The binder covers a patch of PTS sugar transporter subunit IIA where a glycine-rich loop lies beside helices bearing leucines, with histidines and charged side chains among them. All structures and binding effects described here are computed predictions, and none comes from experiment.

Target sequence: MIAFEDIFNKERIACINRVSSKKRALEELSKLFTRGDSALAEHEVFNSFCDRERLGGTGLGHGVAIPHGRLPGLEGASCALIKLNEGVDYDVADNQPVDLICGLVVPEQYTDEHLVILSALAEMFSDTSMCARLRAARSSQKIHDLLVTWRPEDRRAAM

Starting minibinder, 64 residues: MEYYDDEKLKKMLSEEDKKIFKKLKKIEKGKSEFLKNFFSIMMIELEESGKPQMKIALEYFERN

Computed backbone of the complex, before any changes:
Amino acid sequence: MIAFEDIFNKERIACINRVSSKKRALEELSKLFTRGDSALAEHEVFNSFCDRERLGGTGLGHGVAIPHGRLPGLEGASCALIKLNEGVDYDVADNQPVDLICGLVVPEQYTDEHLVILSALAEMFSDTSMCARLRAARSSQKIHDLLVTWRPEDRRAAM
Amino acid sequence: MEYYDDEKLKKMLSEEDKKIFKKLKKIEKGKSEFLKNFFSIMMIELEESGKPQMKIALEYFERN
């Protein structure tokens, strides 16, 4: 499994009360990728997420979405996470508002690595105990601690 | 709901991966909506790769 401490940076984790729309959620998520020693421009990240969303939505259900995109000039994968106190309509098939939004950006040349990371994220978000702990967290530091310590053997799937 | 093109994807696959894809379609039918949504996400990524390899998806969906 990919080590989440290698792709999640505390600076790219945010707790937000609410956003008005899916578009605003993606804009806020894209801002997180510009933090730290990042050469990424917010509009490039946002456009990449939107381009991928046009091919098919990235909502998983039970309040989780994994928007993602490919960008030129990256050396490695990076994640960002937004937790919303109030979920946003995200056009997911189960009609549940999304309150856990995990973005992934990867280099354009990634193939198998992209799928491995997406699979690891989906596995973590299928763990209902983990999602409950993320939702109960009240700071980006606590969320980061939960992400970097989670292991697949701890998983309790709701489905 | 079909977000990926089965026929386009099949034309890109080796004979081994066509067998895996057929198996995956059967497995997906029995999965939760969460896992069906992730299946669609993965199939789009494989289609967009230009050189799709189905083994990662099979390993995930056999495990989950």

The binder's third helix supplies most of the starting interface. Its Phe34, Asn37 and Phe38 gather around target Leu60, its Met42 and Leu46 meet target Leu115, and its Glu45 reaches target Arg52, His68 and His114. The fourth helix adds Ile56, Tyr60 and Arg63 alongside. Each step is made on the best design so far and judged against it.

Step 1 swaps methionine 1 to aspartate, methionine 42 to arginine and glutamate 48 to tyrosine, and predicted affinity falls sharply. Binder Met42 and Glu48 normally rest against target Leu115 and Leu55, respectively, while position 1 has no lasting contact. The variant cannot be placed reliably. A charge beside target Leu115 is a plausible cost, though it is not tested alone.

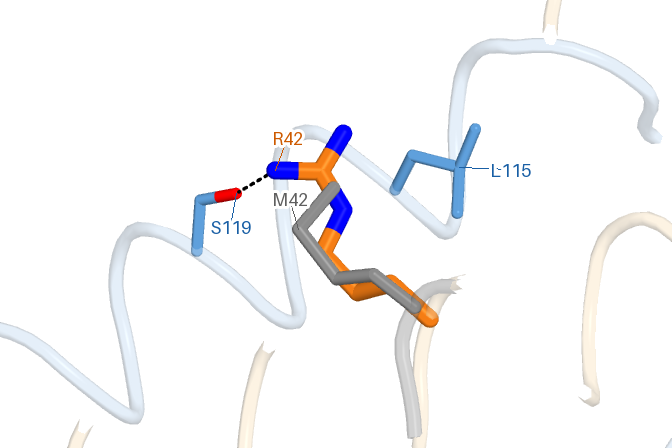
Methionine 42 to arginine near target Leu115 and Ser119, with the old side chain gray, the new one orange and target residues blue. Each close-up shows one of several predicted models, with close polar atoms joined by dashes; the text goes by what most predictions agree on, which may be fewer bonds.

Step 2 changes isoleucine 41 to histidine and isoleucine 56 to histidine, giving a poorer predicted binder. Binder His41 hydrogen bonds to the target backbone at Gly57 and Gly59, and binder His56 to target Ser119. However, positions 41 and 38 both lose touch with target Ile66, suggesting that the new polar bonds do not repay the lost hydrophobic packing.

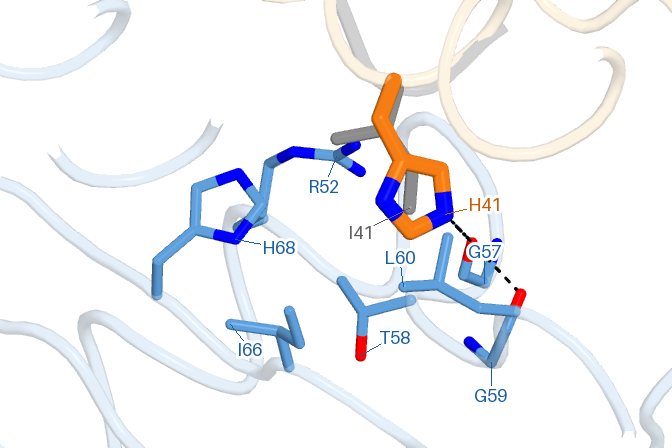
Isoleucine 41 to histidine, with target Gly57, Thr58, Gly59 and Ile66.

Step 3 combines asparagine 37 to valine, glutamate 45 to tyrosine, leucine 46 to glutamate and asparagine 64 to glutamate. It comes out far behind in the prediction, with no dependable binding arrangement. Valine cannot reproduce the side-chain hydrogen bond to the backbone of target Leu60, tyrosine cannot form the salt bridge to target Arg52, and position 46 brings a charge toward target Leu115. Any of these could contribute.

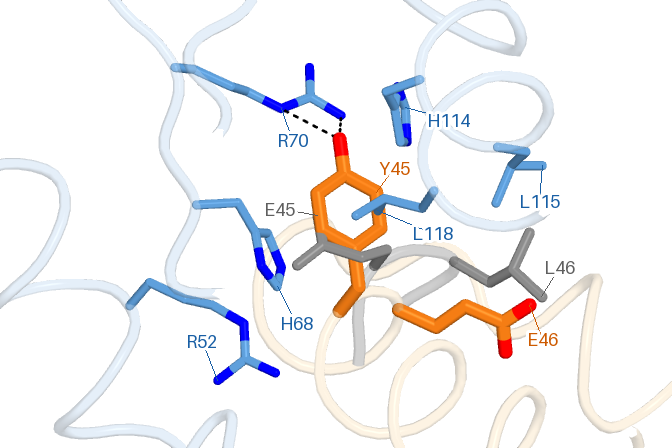
Glutamate 45 to tyrosine and leucine 46 to glutamate, near target Arg52, His68, His114 and Leu115.

In step 4, phenylalanine 38 to glutamine, isoleucine 44 to valine, glutamate 45 to methionine and isoleucine 56 to glutamate together lower predicted affinity. Binder Val44 keeps its neighbours, but Gln38 no longer reaches target Ile66, Leu118 or Ser119. Binder Met45 offers only packing where there were polar bonds, and Glu56 merely grazes the target helix. The loss probably has several sources.

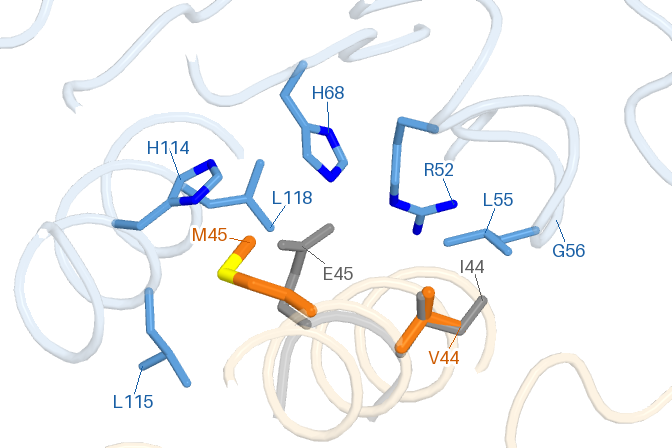
Glutamate 45 to methionine and isoleucine 44 to valine, with target Arg52, Leu55, His114 and Leu118.

Step 5 swaps tyrosine 3 to arginine, asparagine 37 to aspartate, methionine 42 to glycine and glutamate 45 to aspartate. This is a much poorer predicted binder, and its position on the target is uncertain. The old side chains touch target Gly56, Leu60, Leu115 and the Arg52 site, respectively. Glycine removes packing and can loosen a helix, but the individual effects cannot be separated.

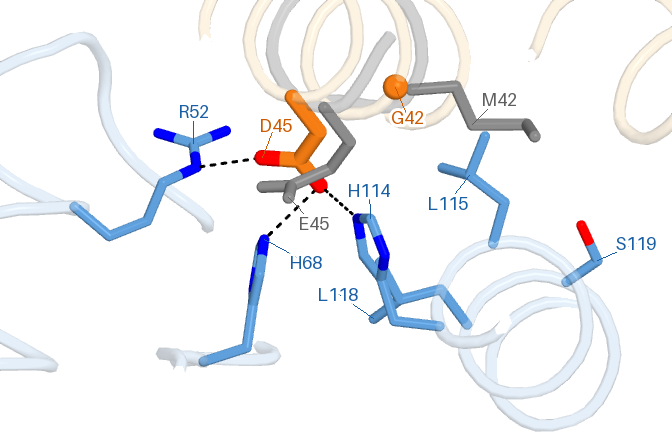
Glutamate 45 to aspartate and methionine 42 to glycine, beside target Arg52, His114 and Leu115.

Step 6 pairs glutamate 2 to lysine with glutamate 45 to aspartate, and predicted affinity rises. Binder Asp45 keeps the salt bridge to target Arg52 and the hydrogen bonds to His68 and His114, and now lies against target His68 instead of Leu118. Binder Lys2 makes no steady contact here. The shorter acid may fit this polar site better, although either swap could help. Both are carried forward.

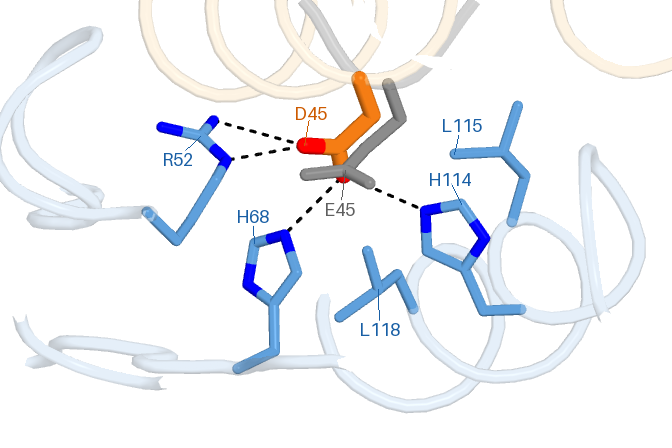
Glutamate 45 to aspartate among target Arg52, His68 and His114.

Step 7 brings asparagine 37 to tryptophan, phenylalanine 38 to valine, aspartate 45 to valine and glutamine 53 to lysine. Predicted affinity drops steeply. Binder Trp37 touches target Ala93 and gives up the backbone bond to Leu60, Val38 covers less of the hydrophobic patch, and Val45 has no polar partners. Binder Lys53 stays peripheral, so the helix swaps look the likelier causes.

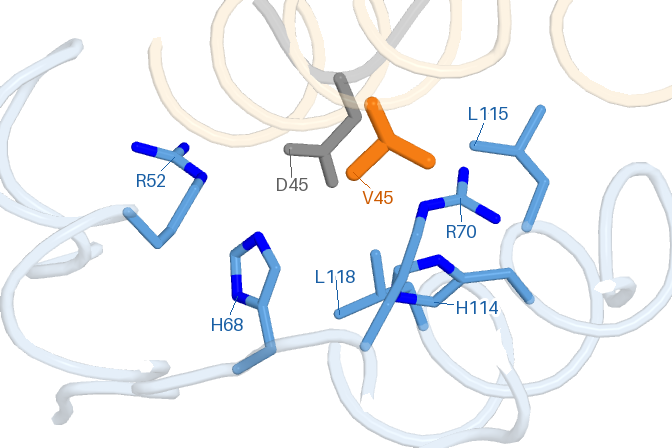
Aspartate 45 to valine, with target Arg52, His114, Leu115 and Leu118.

Step 8, isoleucine 56 to tyrosine with asparagine 64 to phenylalanine, comes out behind in the prediction. Binder Tyr56 keeps the old neighbours and adds target Glu113, while binder Phe64 trades a hydrogen bond to target Arg155 for packing against Arg155 and Glu123. Aromatic bulk may be a poor match for these charged margins, even where it touches more.

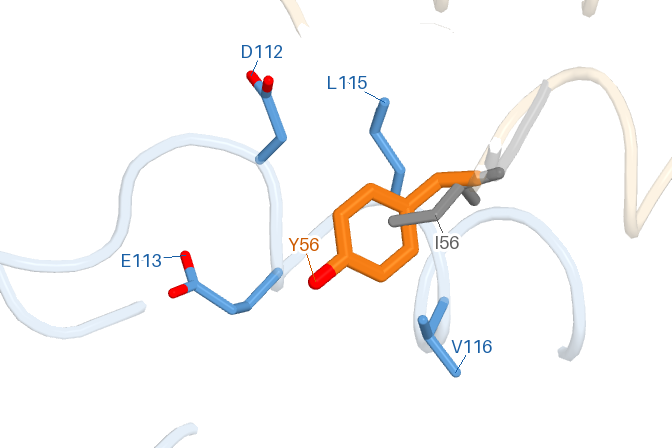
Isoleucine 56 to tyrosine beside target Asp112, Glu113, Leu115 and Val116.

Step 9 swaps isoleucine 41 to glutamate, aspartate 45 to glutamate, proline 52 to asparagine and glutamine 53 to valine. The result is a far poorer predicted binder with no trustworthy placement. Binder Ile41 ordinarily sits against target Thr58, Leu60 and Ile66, where burying an acid could be costly. Positions 52 and 53 only skim target Asp112 beforehand, though changing them might reshape their loop.

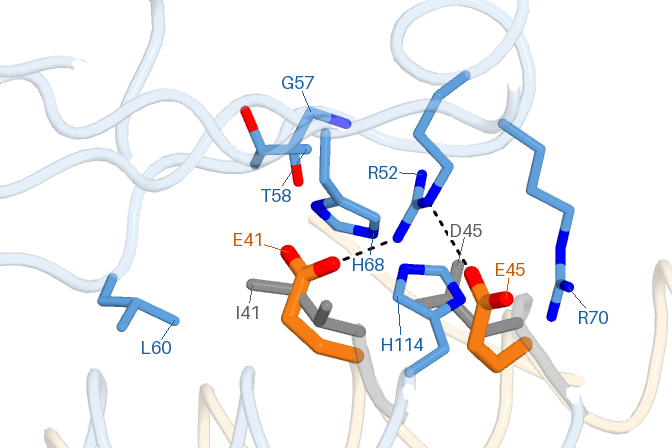
Aspartate 45 to glutamate and isoleucine 41 to glutamate, near target Arg52, Thr58, Leu60 and His68.

With phenylalanine 38 to tryptophan, leucine 46 to tyrosine and asparagine 64 to methionine, step 10 lands far behind in the prediction. Binder Trp38 loses target Ile66 and Leu118, as though the larger ring cannot settle as deeply. Binder Tyr46 still meets target Leu115, and binder Met64 exchanges the hydrogen bond to target Arg155 for contact with Ala122 and Glu123.

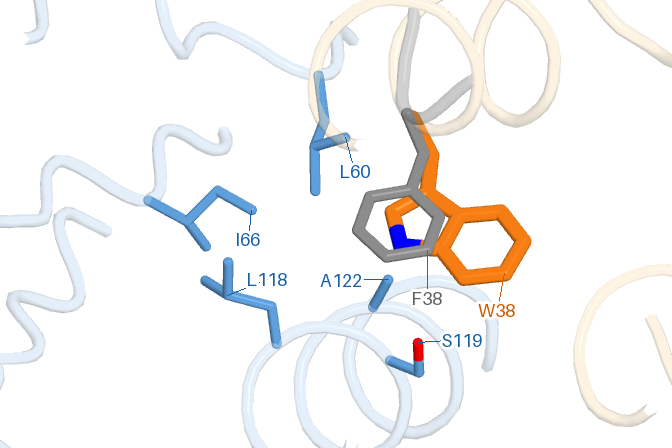
Phenylalanine 38 to tryptophan, with target Leu60, Ile66, Leu118 and Ala122.

Step 11 changes asparagine 37 to tyrosine, methionine 42 to isoleucine and serine 49 to glutamine, and predicted affinity falls a long way. Binder Tyr37 hydrogen bonds to the target backbone at Asp94 instead of Leu60. Binder Ile42 adds target Leu118, and binder Gln49 bonds to target Thr111 and His114. These gains do not explain the result, although the lost Leu60 bond may matter.

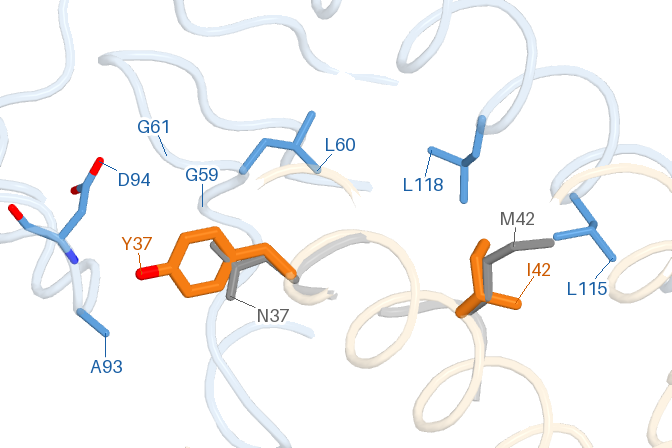
Asparagine 37 to tyrosine and methionine 42 to isoleucine, near target Leu60, Asp94, Leu115 and Leu118.

Step 12 takes phenylalanine 34 to threonine and leucine 46 to isoleucine, yielding a poorer predicted binder. Binder Thr34 keeps target Leu60 and hydrogen bonds to His62, but falls short of target Phe125 and Ser126. Since binder Ile46 still touches target Leu115, the missing aromatic ring is the more apparent explanation.

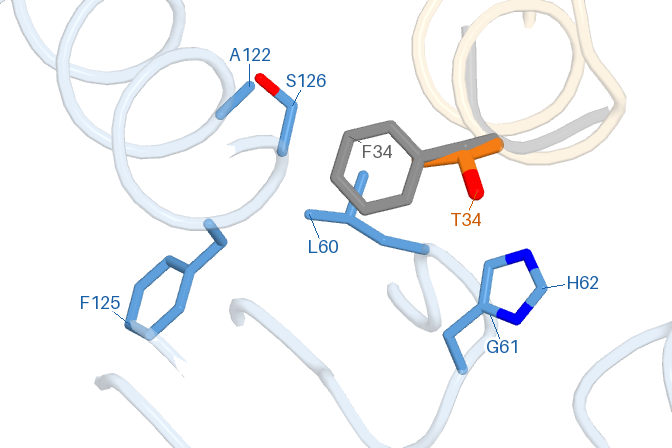
Phenylalanine 34 to threonine, with target Leu60, His62, Phe125 and Ser126.

Step 13 combines leucine 35 to glutamine, methionine 42 to leucine and isoleucine 56 to valine, and comes out ahead in the prediction. Binder Gln35 brushes target Ser126, and binder Leu42 stays on target Leu115. Binder Val56 keeps target Leu115 and Val116 while leaving Asp112, and binder Tyr60 gains packing against target Ala122 and Glu123. Compact aliphatic side chains may let the fourth helix settle more closely. All three swaps are kept.

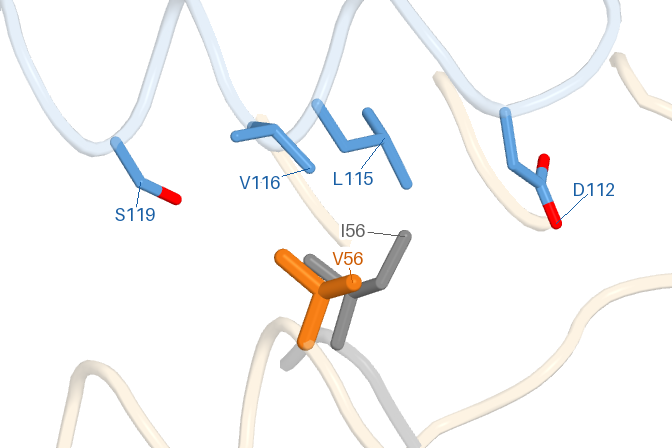
Isoleucine 56 to valine beside target Asp112, Leu115 and Val116.

Step 14 swaps methionine 1 to asparagine and aspartate 45 to asparagine, leaving predicted affinity essentially unchanged. Position 1 still has no regular partner. Binder Asn45 hydrogen bonds to target Arg52 and His68 and touches Leu115, without the salt bridge or the His114 bond. A short polar side chain may therefore matter more here than charge. Neither swap is retained.

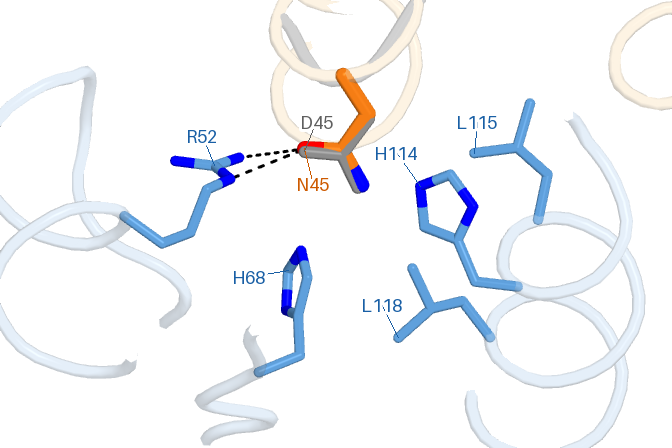
Aspartate 45 to asparagine among target Arg52, His68, His114 and Leu115.

Step 15 introduces glutamine 35 to lysine, leucine 42 to arginine, aspartate 45 to proline and glutamine 53 to lysine. Predicted affinity falls sharply, and no reliable complex emerges. Proline cannot supply the bonds to target Arg52, His68 and His114 and may distort the helix. Arginine at position 42 again replaces a nonpolar partner of target Leu115, another possible penalty.

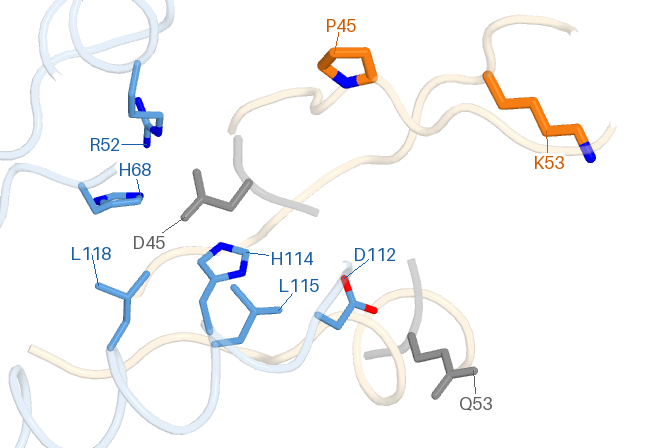
Aspartate 45 to proline and glutamine 53 to lysine, overlaid on the earlier design's pose near target Arg52, His68, Asp112 and His114.

Step 16 swaps glutamate 33 to phenylalanine, asparagine 37 to glutamine, leucine 46 to glycine and glutamine 53 to arginine, making a much poorer predicted binder. Binder Phe33 spreads over target Gly61 and Val92 through Asp94, while Gln37 shifts its bond from the target backbone at Leu60 to Gly59. Binder Gly46 and Arg53 hardly reach target Leu115, and binder Asp45 loses its bond to target His114. The new edge contacts apparently cannot offset a disturbed centre.

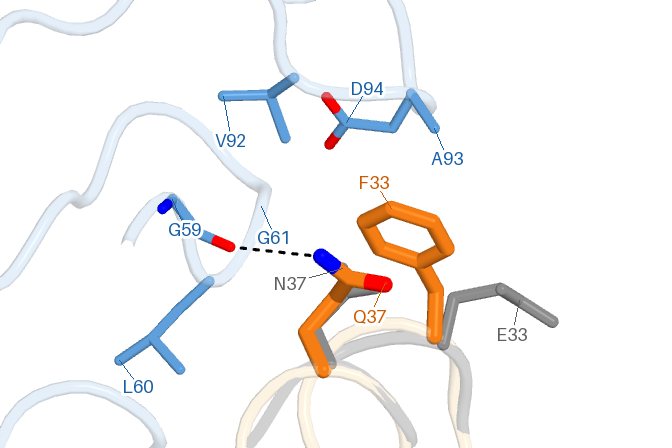
Glutamate 33 to phenylalanine and asparagine 37 to glutamine, with target Gly59, Leu60, Val92 and Asp94.

Step 17 pairs isoleucine 44 to tyrosine with aspartate 45 to tyrosine and comes out far behind in the prediction. Binder Tyr44 keeps target Arg52 and Leu55. Binder Tyr45 reaches target Arg70 and Tyr110 but abandons the original polar bonds, and binder Ile41 loses its backbone bond to target Arg52 and its contact with Leu60. The added bulk seems to displace the helix.

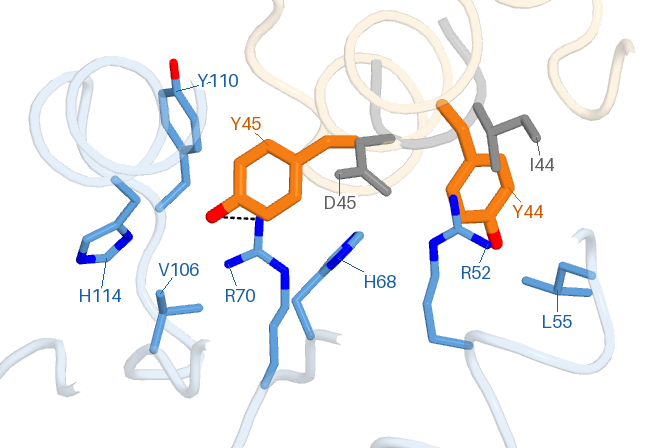
Aspartate 45 to tyrosine and isoleucine 44 to tyrosine, near target Arg52, Leu55, Arg70 and Tyr110.

Step 18 changes glutamate 28 to valine, glutamate 33 to leucine, glutamate 47 to leucine and glycine 50 to glutamate, giving a better predicted binder. Of these, only Leu33 makes steady contact, lying against target Asp94, whereas the glutamate just grazed target Leu60. Removing an acid near that aspartate may ease repulsion, but the other swaps could act through folding or overall charge. All four carry forward.

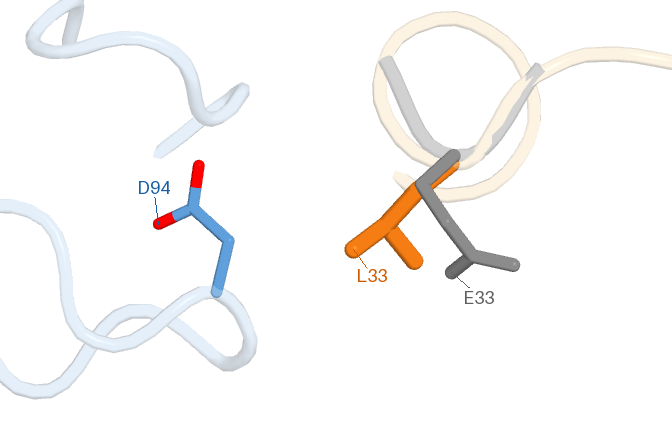
Glutamate 33 to leucine beside target Asp94.

Step 19 combines phenylalanine 34 to methionine, aspartate 45 to glutamate, leucine 46 to phenylalanine and glutamine 53 to serine, and predicted affinity falls steeply. Binder Met34 and Glu45 keep the existing partners, and the backbone of Ser53 bonds to target Asp112. Binder Phe46, however, leaves target Leu115, and binder Ile41 leaves target Leu60. Lost packing may contribute, but the contacts only partly explain so large a drop.

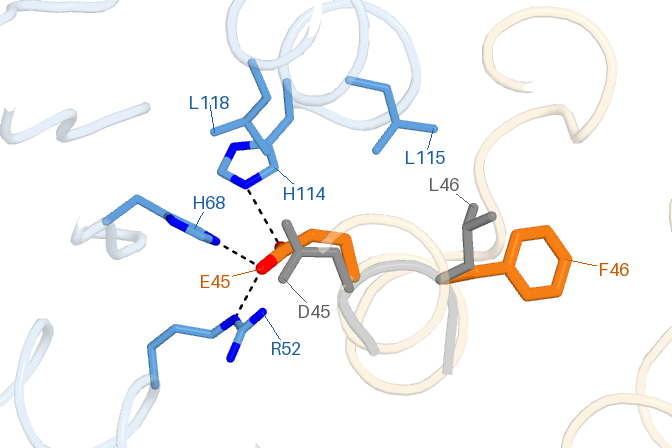
Aspartate 45 to glutamate and leucine 46 to phenylalanine, with target Arg52, His68, His114 and Leu115.

The best design overall is that of step 18, which also carries the swaps from steps 6 and 13. It is a far better predicted binder than the starting design, and its interface is modelled with confidence.

Final sequence: MKYYDDEKLKKMLSEEDKKIFKKLKKIVKGKSLFQKNFFSILMIDLLESEKPQMKVALEYFERN

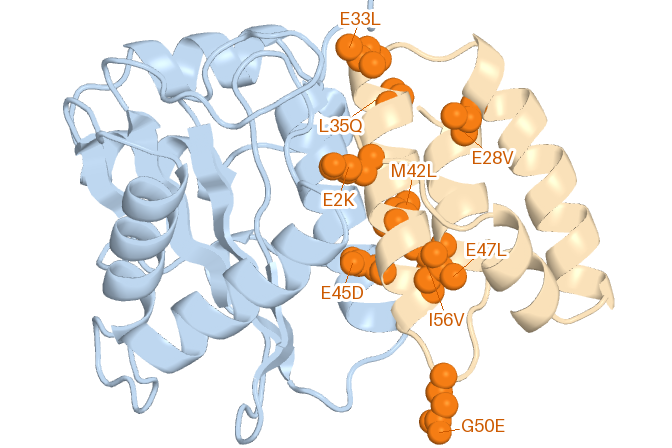
The whole final complex, with the target pale blue, the binder pale orange and side chains that differ from the start as orange spheres.

The predictions favor a binder helix that covers the target's hydrophobic patch with closely fitted side chains. Binder Phe34 meets target Leu60 and Phe125, binder Phe38 and Ile41 reach target Leu60 and Ile66, and binder Leu42, Leu46 and Val56 surround target Leu115. Short polar residues sit within this face: Asn37 bonds to the target backbone at Leu60, and aspartate at position 45, with asparagine about equal, engages target Arg52 and His68. At the margins, binder Leu33 meets target Asp94 and binder Ile44 meets target Arg52 and Leu55. Binder Tyr60 and Arg63, neither of which is varied, contact target Glu123, and binder Asn64 bonds to target Arg155.

The predictions disfavor designs with charge at binder positions 41, 42 or 46, glycine or proline in the contact helix, larger residues at 37, nonpolar or aromatic residues at 45, or replacements for the phenylalanines at 34 and 38. Every swap is tested in company, so these preferences are inferences. Across the steps, predicted affinity benefits from modest changes that preserve the central packing and hydrogen bonds, while extra contacts gained at their expense bring no predicted reward.